# Mutating a minibinder against Afipia lysozyme

Our target is lysozyme from Afipia: MLTSAIAPAVEPLRMGPAGLELLRAFESCMKAVPNRKGFFATYMDSAGVLTIGWGHTNHHLPRFASGAIWSHAECDAALAGDMMTFERHVHDLCHIHLEQHEFDALVSWSFNTGGPAHATLWRKLNAGDRAAVPRELAKWNRAGGRVLAGLTRRRKAEGLMFAGDVKGALALAHA

We start from this 65-residue minibinder: MRDEEIERRFRELIRSFGLDPDNYSFNPERVKMFQSPPTPIEDDPELARAFERRLEEFKRWVRSL

Modelled complex:
């Protein structure tokens, strides 16, 4: 494999512990198996999609069948794999330096909404206008033609995380 | 590939209602739509019902993939 002969590439960020806690607080619809602590069953989510663990579906590997039972470790591994798509997405669209808390917030938003490439958030961020990002996140609080309080809370928590108020973000996510 | 085709059809759906697709996002993994302002469909119940029917047809197609 060929590597660059110039200065070593900066290692891309991965979702950190604070970002994982934030994401898990908002994706906390795991179905425990009765009398089997630490094991989780498949379920149908509100959109009718077969799901297991931290919102994992057959859209990503690993694939699973209805009736599968996963350990907590398997659920965590699947989430880590699912996040890789959105971590890459943030790296592809953001061209300026990100602190860990800024990256974590953008991955959380992208995991939820898809982080559409045409969102004004990316243009303002890439122009160095970090202060605009929490305001741009807040715009993405509607589904089904209505403002949803749960989305408003999630966007506000993500905005706090981006701005560096990690404790405030996590407190809001657990409220 | 599949996600690109889903996005392309989603944006066409949005445009077919005279709406700006840049104010909408579709998450194919969760089969859910998200919106940012301006959201003129909120002010027109007949347009909203027609849009919801077409969106549900689109979602059924996505689930069938």
């Amino acid at each position: 494999m060929l590597t660059s002969a110039i200065a070593p590439a900066v290692e891309p960020l991965r979702m950190g512990p604070a970002g994982l806690e934030l994401l898990r607080a908002f994706e906390s619809c795991m179905k425990a198996v009765p009398n089997r602590k630490g094991f989780f069953a498949t379920y149908m989510d509100s959109a009718g999609v077969l799901t297991i663990g931290w919102g994992h579906t057959n859209h990503h590997l690993p694939r699973f069948a209805s009736g599968a039972i996963w350990s907590h470790a398997e659920c965590d591994a699947a989430l880590a794999g699912d996040m890789m798509t959105f971590e890459r997405h943030v790296h592809d669209l953001c061209h300026i330096h990100l602190e860990q808390h800024e990256f974590d917030a953008l991955v959380s938003w992208s995991f939820n909404t898809g982080g559409p490439a045409h969102a004004t958030l990316w243009r303002k961020l890439n122009a160095g206008d970090r202060a605009a990002v929490p305001r741009e996140l807040a715009k993405w609080n509607r589904a089904g033609g209505r403002v949803l309080a749960g989305l408003t809370r999630r966007r506000k928590a993500e905005g706090l995380m981006f701005a560096g108020d990690v404790k405030g973000a996590l407190a809001l996510a657990h409220a | 590939m599949r996600d690109e085709e889903i996005e392309r059809r989603f944006r066409e759906l949005i445009r077919s209602f005279g709406l700006d697709p840049d104010n909408y996002s579709f998450n194919p993994e969760r089969v859910k739509m998200f919106q940012s302002p301006p959201t003129p469909i909120e002010d027109d119940p007949e347009l909203a019902r027609a849009f919801e029917r077409r969106l549900e047809e689109f979602k059924r197609w996505v689930r069938s993939l």

Every structure and binding effect here is computed, so take them as a model's plausible guesses rather than as measurements.

## Candidate 1: p.Phe26Asn

After p.Phe26Asn, the binder likely binds far more loosely than the starting design, our current lead. Phe26 sits in the binder's first strand and only grazes the target's Thr113, yet with asparagine there, no reliable complex emerges. So slight a contact hardly explains the loss. Perhaps the aromatic ring supports the binder's own fold. We keep phenylalanine.

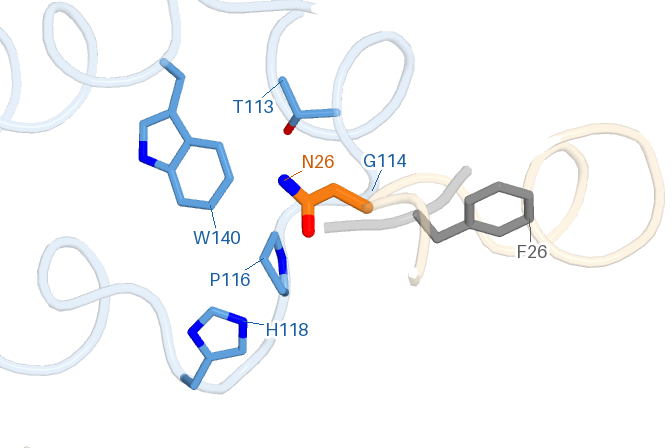
Here is p.Phe26Asn, with the old side chain in gray, the new one in orange, and target residues including Thr113, Pro116 and Trp140 in blue. Throughout, dashed lines are the polar contacts of just the one model drawn; some don't hold up in repeat predictions, and the text doesn't count them.

## Candidate 2: p.Ser25Thr

With p.Ser25Thr, the binder is predicted to bind about as well as before. Ser25, also in the first strand, hydrogen-bonds to the backbone of the target's Thr113 and rests against its Pro116 and Trp140. Threonine keeps that packing but loses the hydrogen bond. Meanwhile, binder Tyr24 gains a backbone hydrogen bond to target His118, and binder Asn27 settles against target Thr113. These gains may offset the loss, but with no net benefit, serine stays.

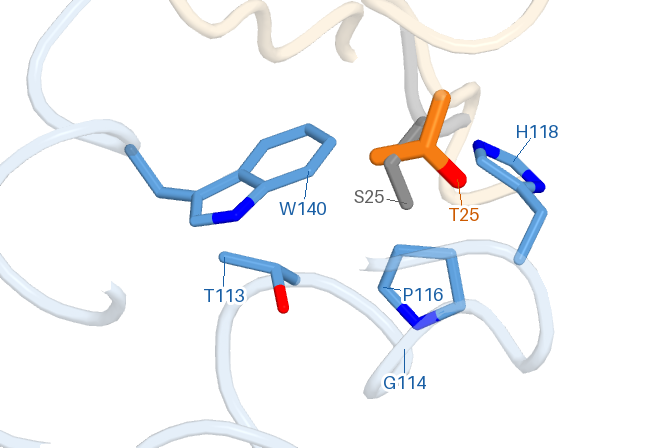
We see p.Ser25Thr beside the target's Thr113, Pro116, His118 and Trp140.

## Candidate 3: p.Tyr24Asn

What p.Tyr24Asn does to predicted binding, relative to the current lead, is reduce it sharply. This first-strand tyrosine makes only glancing contact with the target's Trp140, and the asparagine variant cannot be placed with confidence. Again, the large ring may matter mostly for holding the strand in shape. The lead is unchanged.

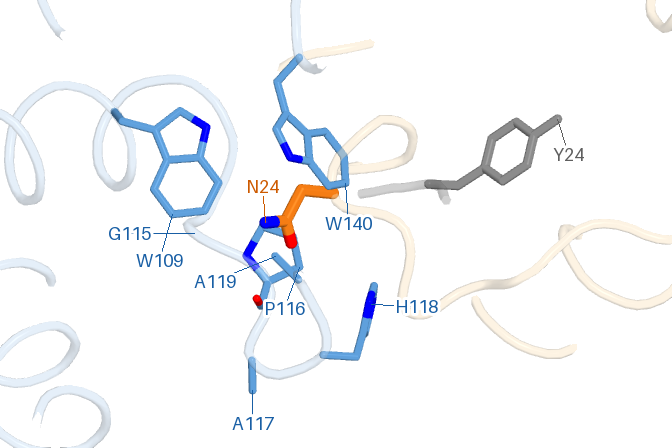
The p.Tyr24Asn variant is laid onto the lead's pose, near the target's Pro116, His118 and Trp140.

## Candidate 4: p.Glu42Phe

The binder with p.Glu42Phe is expected to bind much less avidly than the current lead. Glu42, in a binder loop, forms a salt bridge with the target's Arg142 and lies against its Gly145. With phenylalanine, the binding mode becomes uncertain. A neutral ring cannot supply a carboxylate's charge, so losing the salt bridge is a plausible cause. We retain glutamate.

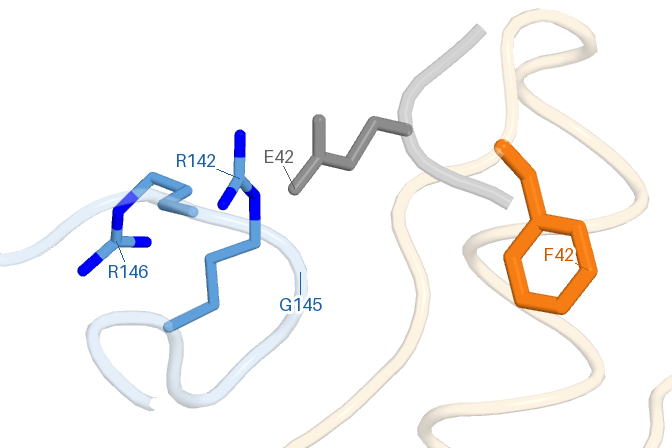
The p.Glu42Phe variant is overlaid on the lead's pose, with the target's Arg142, Gly145 and Arg146.

## Candidate 5: p.Asn27Trp

Introduced into the current lead, p.Asn27Trp produces a large loss in computed binding. From the binder's first strand, Asn27 hydrogen-bonds to the backbone of the target's Phe111 and Asn112. The tryptophan variant finds no convincing way to dock. A small amide suits close approach to a backbone, whereas a bulky indole probably can neither fit nor reproduce those bonds. Asparagine remains.

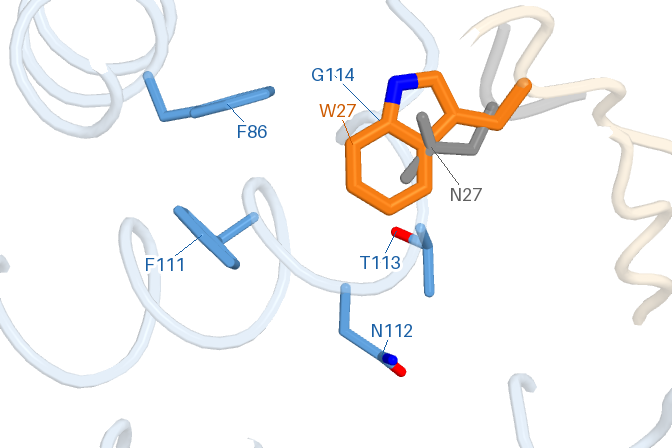
This view shows p.Asn27Trp with the target's Phe111, Asn112, Thr113 and Gly114.

## Candidate 6: p.Phe34Arg

After p.Phe34Arg, the binder is predicted to bind far more loosely. We are now in its second strand, where Phe34 nestles against the target's Asn112, Thr113 and Leu151. Arginine leaves us without a trustworthy complex. Presumably this patch favors a broad, nonpolar face over a flexible chain whose charge is costly to bury. We set the mutation aside.

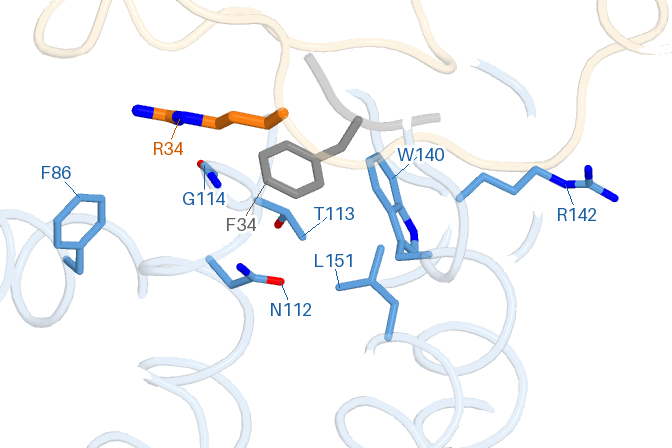
Here p.Phe34Arg appears among target residues including Asn112, Thr113, Trp140 and Leu151.

## Candidate 7: p.Phe26Thr

With p.Phe26Thr, the prediction is for much less avid binding. The original first-strand ring just brushes the target's Thr113, and the threonine variant has no dependable placement. Threonine generally suits strands, so strand preference alone seems insufficient. Both asparagine and threonine remove hydrophobic bulk, which fits a structural role for the binder's Phe26. It stays.

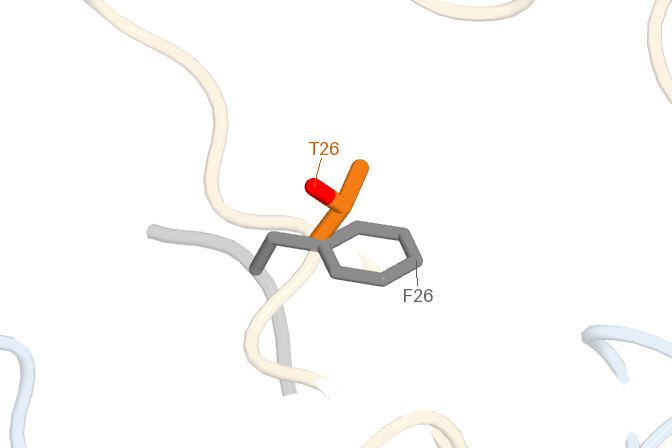
This is p.Phe26Thr, with no target residue near enough to be drawn.

## Candidate 8: p.Phe34Leu

What p.Phe34Leu does to modelled binding is reduce it, though less severely than arginine does. Leucine preserves the hydrophobic character of this second-strand position, but the packing against the target's Asn112, Thr113 and Leu151 gives way to an uncertain arrangement. Together, the two replacements suggest that being nonpolar helps, and that the ring's size and flatness matter too. We keep Phe34.

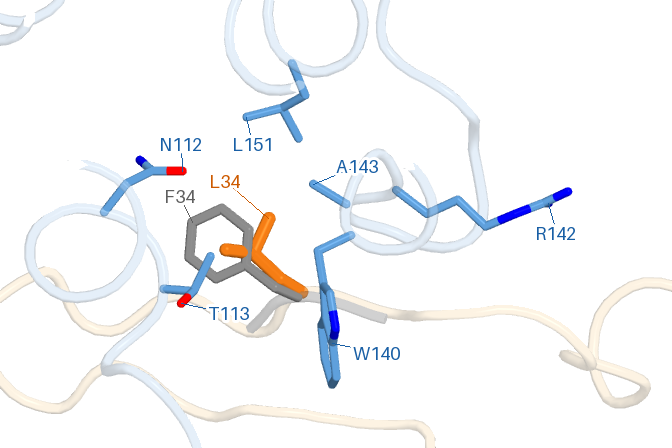
We see p.Phe34Leu with the target's Asn112, Thr113, Ala143 and Leu151.

## Candidate 9: p.Thr39Phe

The binder with p.Thr39Phe should, by prediction, bind far more avidly than the current lead. At this loop position, both threonine and phenylalanine lie against the target's Arg142. An aromatic ring offers arginine a broader surface and possibly a cation–π interaction, which may explain the gain.

Contacts shift elsewhere as well. Binder Asn27 now touches target Thr113 and Gly114, and binder Phe34 reaches target Ala143, while binder Glu42 loses its contact with target Gly145. This candidate becomes the current lead, and we carry Phe39 forward.

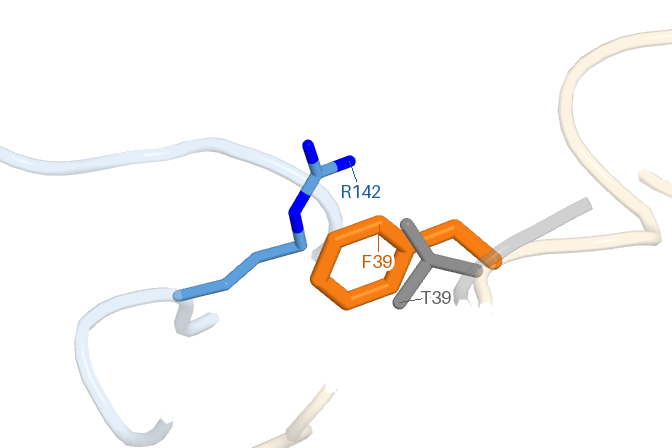
Here is p.Thr39Phe next to the target's Arg142.

## Candidate 10: p.Ser36Ala

Introduced into the current lead, p.Ser36Ala produces essentially no net change in predicted binding. Ser36, in the loop after the binder's second strand, leans on the target's Lys139 and Trp140, and alanine does the same. The hydroxyl therefore appears dispensable. With nothing gained, we continue with serine.

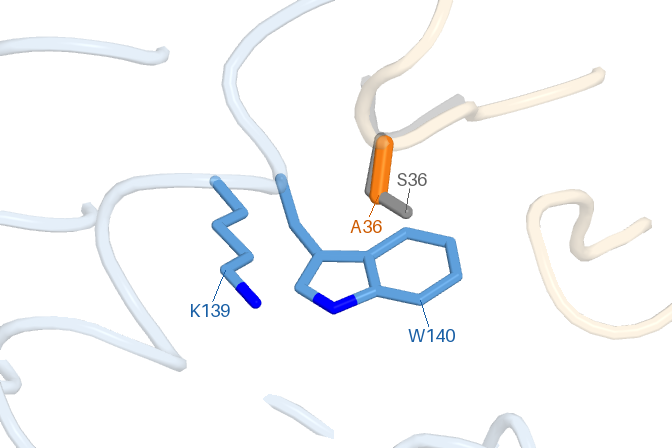
This view shows p.Ser36Ala beside the target's Lys139 and Trp140.

## Candidate 11: p.Ser25Tyr

After p.Ser25Tyr, the binder is expected to bind much more loosely. Tyrosine keeps serine's packing against the target's Pro116 and Trp140 and reaches its His118, but gives up the hydrogen bond to the backbone of target Thr113. Binder Arg11 and Asp22 lose touch with that histidine, and binder Asn27 loses its bond to the backbone of target Phe111. A new contact between binder Met33 and target Gly144 apparently cannot compensate. The large ring may disturb how the first strand sits, and we leave it behind.

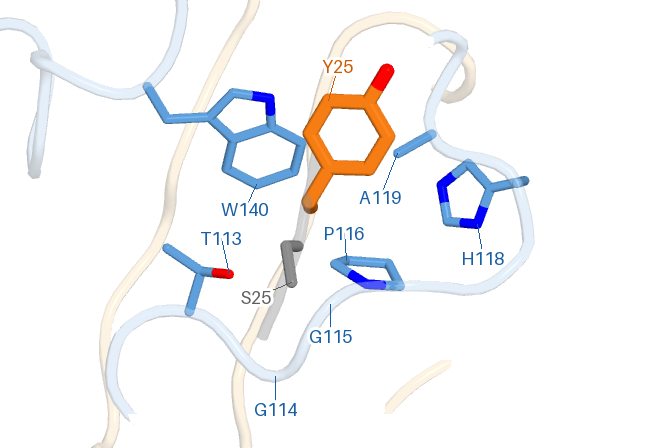
Here p.Ser25Tyr is shown with the target's Thr113, Pro116, His118 and Trp140.

## Candidate 12: p.Gln35Met

With p.Gln35Met, the modelled binder may well bind far less avidly. Gln35, in the second strand, makes a backbone-to-backbone hydrogen bond with the target's Arg142. Methionine preserves it and adds packing against target Gly145, so these contacts do not explain the loss. One clue is that in the starting design, glutamine also hydrogen-bonds to the backbone of that glycine, suggesting that a polar tip suits this spot. Glutamine stays.

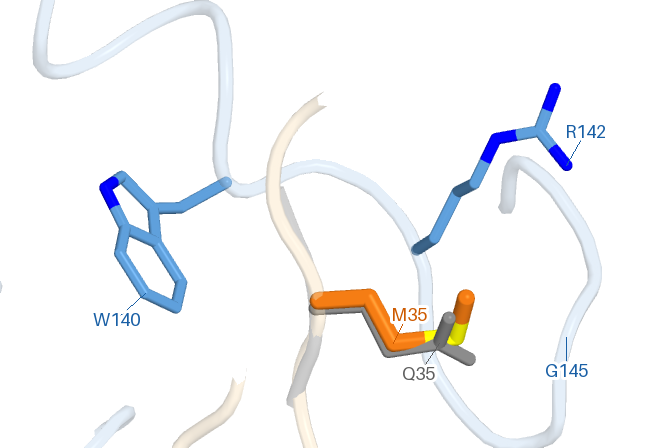
We see p.Gln35Met with the target's Trp140, Arg142 and Gly145.

## Candidate 13: p.Pro28Tyr

What p.Pro28Tyr does to computed binding is essentially nothing. Pro28, in the loop between the binder's strands, rests against the target's His59, whereas tyrosine only skims it. Neither that packing nor proline's rigidity seems essential here. The lead keeps its proline.

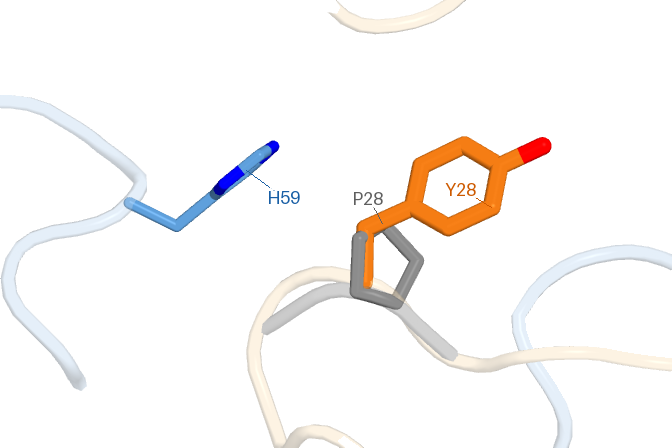
This is p.Pro28Tyr beside the target's His59.

## Candidate 14: p.Lys32Arg

The binder with p.Lys32Arg is predicted to bind about as avidly as the current lead. In the lead, this second-strand lysine hydrogen-bonds to the target's Ser46 and contacts its Ala47. Arginine keeps the positive charge but trades those interactions for faint contact with target Ala143 and Leu148. The lysine's particular contacts may thus contribute little. We do not adopt the mutation.

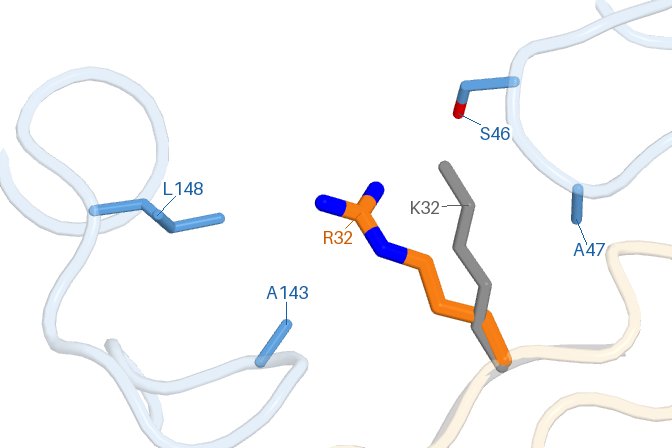
Here p.Lys32Arg appears with the target's Ser46, Ala47, Ala143 and Leu148.

## Candidate 15: p.Gln35Ile

Introduced into the current lead, p.Gln35Ile produces a steep loss in predicted binding. Glutamine's backbone pairs with that of the target's Arg142, but with isoleucine we get no well-defined complex. Branching close to the backbone might crowd this pairing. Unbranched methionine also fares poorly, however, so the missing polar amide is the simpler shared explanation. We retain glutamine.

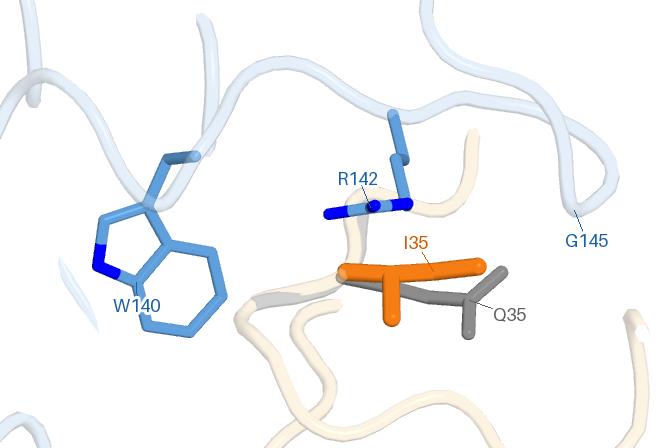
This view shows p.Gln35Ile near the target's Trp140, Arg142 and Gly145.

## Candidate 16: p.Ser25Thr

After p.Ser25Thr, now made in the lead carrying Phe39, the binder is computed to bind far more loosely. Threonine touches the target's Thr113, Pro116 and Trp140, but again lacks serine's hydrogen bond to the Thr113 backbone.

Recall that this mutation is roughly neutral in the starting design, where new contacts appear elsewhere. This time none appears, and the lead already has the packing of binder Asn27 against target Thr113. Perhaps the lost bond now goes uncompensated. A mutation's predicted effect can depend on its background, and serine stays.

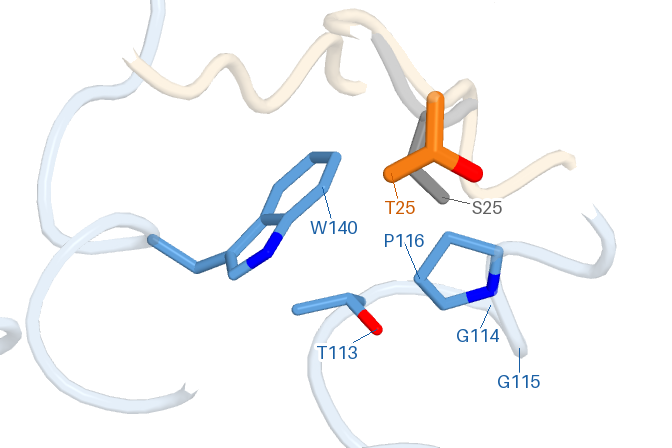
We see p.Ser25Thr with the target's Thr113, Gly114, Pro116 and Trp140.

## Candidate 17: p.Glu29Arg

With p.Glu29Arg, the binder is expected to bind the target more avidly. Glu29, in the loop between the strands, hydrogen-bonds with the target's Thr57 and His60 and lies against its Thr57 and His59. It also puts a negative charge close to the target's Asp82.

Arginine removes that like-charge pairing and keeps the backbone hydrogen bond to target Thr57. It bonds to the backbone of target Gly55 and Phe111, and fits against target Thr57, His60 and Phe111. Next door, binder Arg30 gains a salt bridge with target Asp45. Both relief of repulsion and the reach of a long hydrogen-bond donor plausibly contribute. This becomes the current lead.

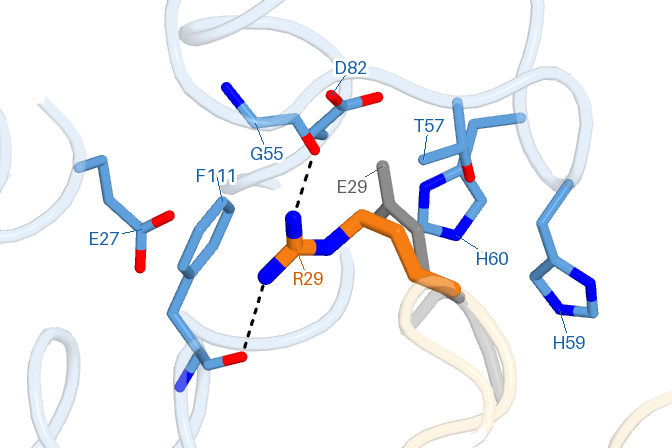
Here is p.Glu29Arg among the target's Gly55, Thr57, His60, Asp82 and Phe111.

## Candidate 18: p.Arg29Pro

What p.Arg29Pro does to predicted binding is reduce it greatly. Proline retains the backbone hydrogen bond to the target's Thr57 and touches its His59 and His60, but the bonds to target Gly55 and Phe111 disappear. New contacts from binder Arg2 to target His59, and from binder Arg11 to target His118, do not rescue it. Since proline also avoids a negative charge, arginine's benefit probably goes beyond removing repulsion, although proline may also strain the loop. We keep arginine.

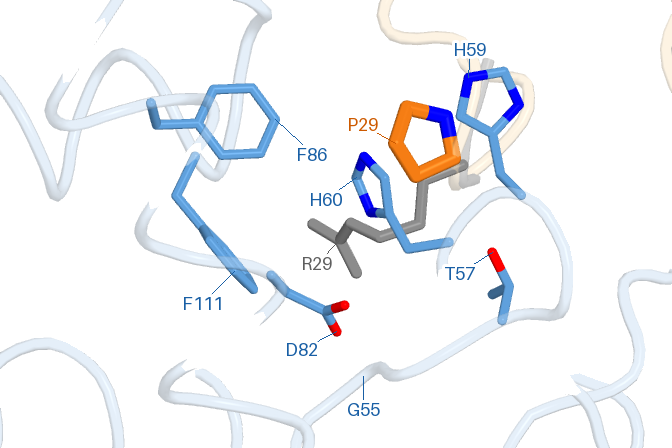
This view shows p.Arg29Pro with the target's Gly55, Thr57, His59, His60 and Phe111.

## The final design: p.Glu29Arg + p.Thr39Phe

Our best design overall carries p.Glu29Arg + p.Thr39Phe. It is predicted to bind far better than the starting design, and its interface is modelled with confidence.

Here is its sequence: MRDEEIERRFRELIRSFGLDPDNYSFNPRRVKMFQSPPFPIEDDPELARAFERRLEEFKRWVRSL

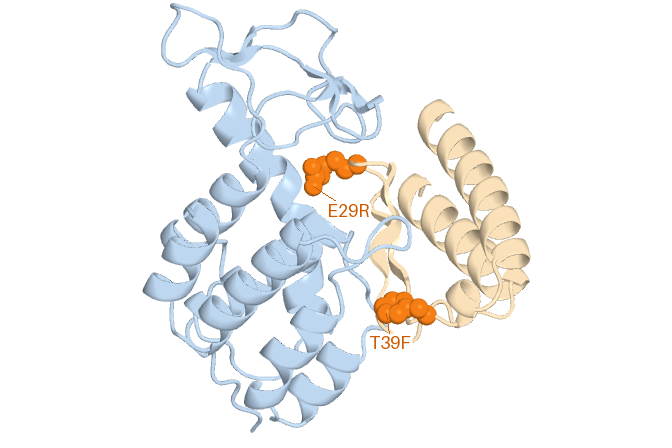
The whole final complex shows the target in pale blue and the binder in pale orange, with the binder's Arg29 and Phe39 side chains as orange spheres.

So what does this target want from a binder? First, the predictions favor polar side chains that reach its backbone: a small Ser25 for target Thr113, a compact Asn27 for target Phe111 and Asn112, and a long, positive Arg29 for target Gly55 and Phe111. Binder Gln35 likewise bonds to target Gly145, while its backbone pairs with target Arg142.

Second, they favor aromatic rings in particular places, with binder Phe34 against target Asn112, Thr113, Ala143 and Leu151, and binder Phe39 against target Arg142. That arginine also pairs with an acid, binder Glu42. Binder Arg30 forms salt bridges with target Glu27 and Asp45, though no candidate tests its importance.

Binder positions 28, 32 and 36 tolerate the replacements tried. The predictions argue against enlarging the binder's Ser25 or Asn27, making position 35 or 42 hydrophobic, removing the ring at 34, or putting glutamate or proline at 29. They also disfavor small polar replacements for the binder's Tyr24 and Phe26, which appear to matter even though they hardly meet the target.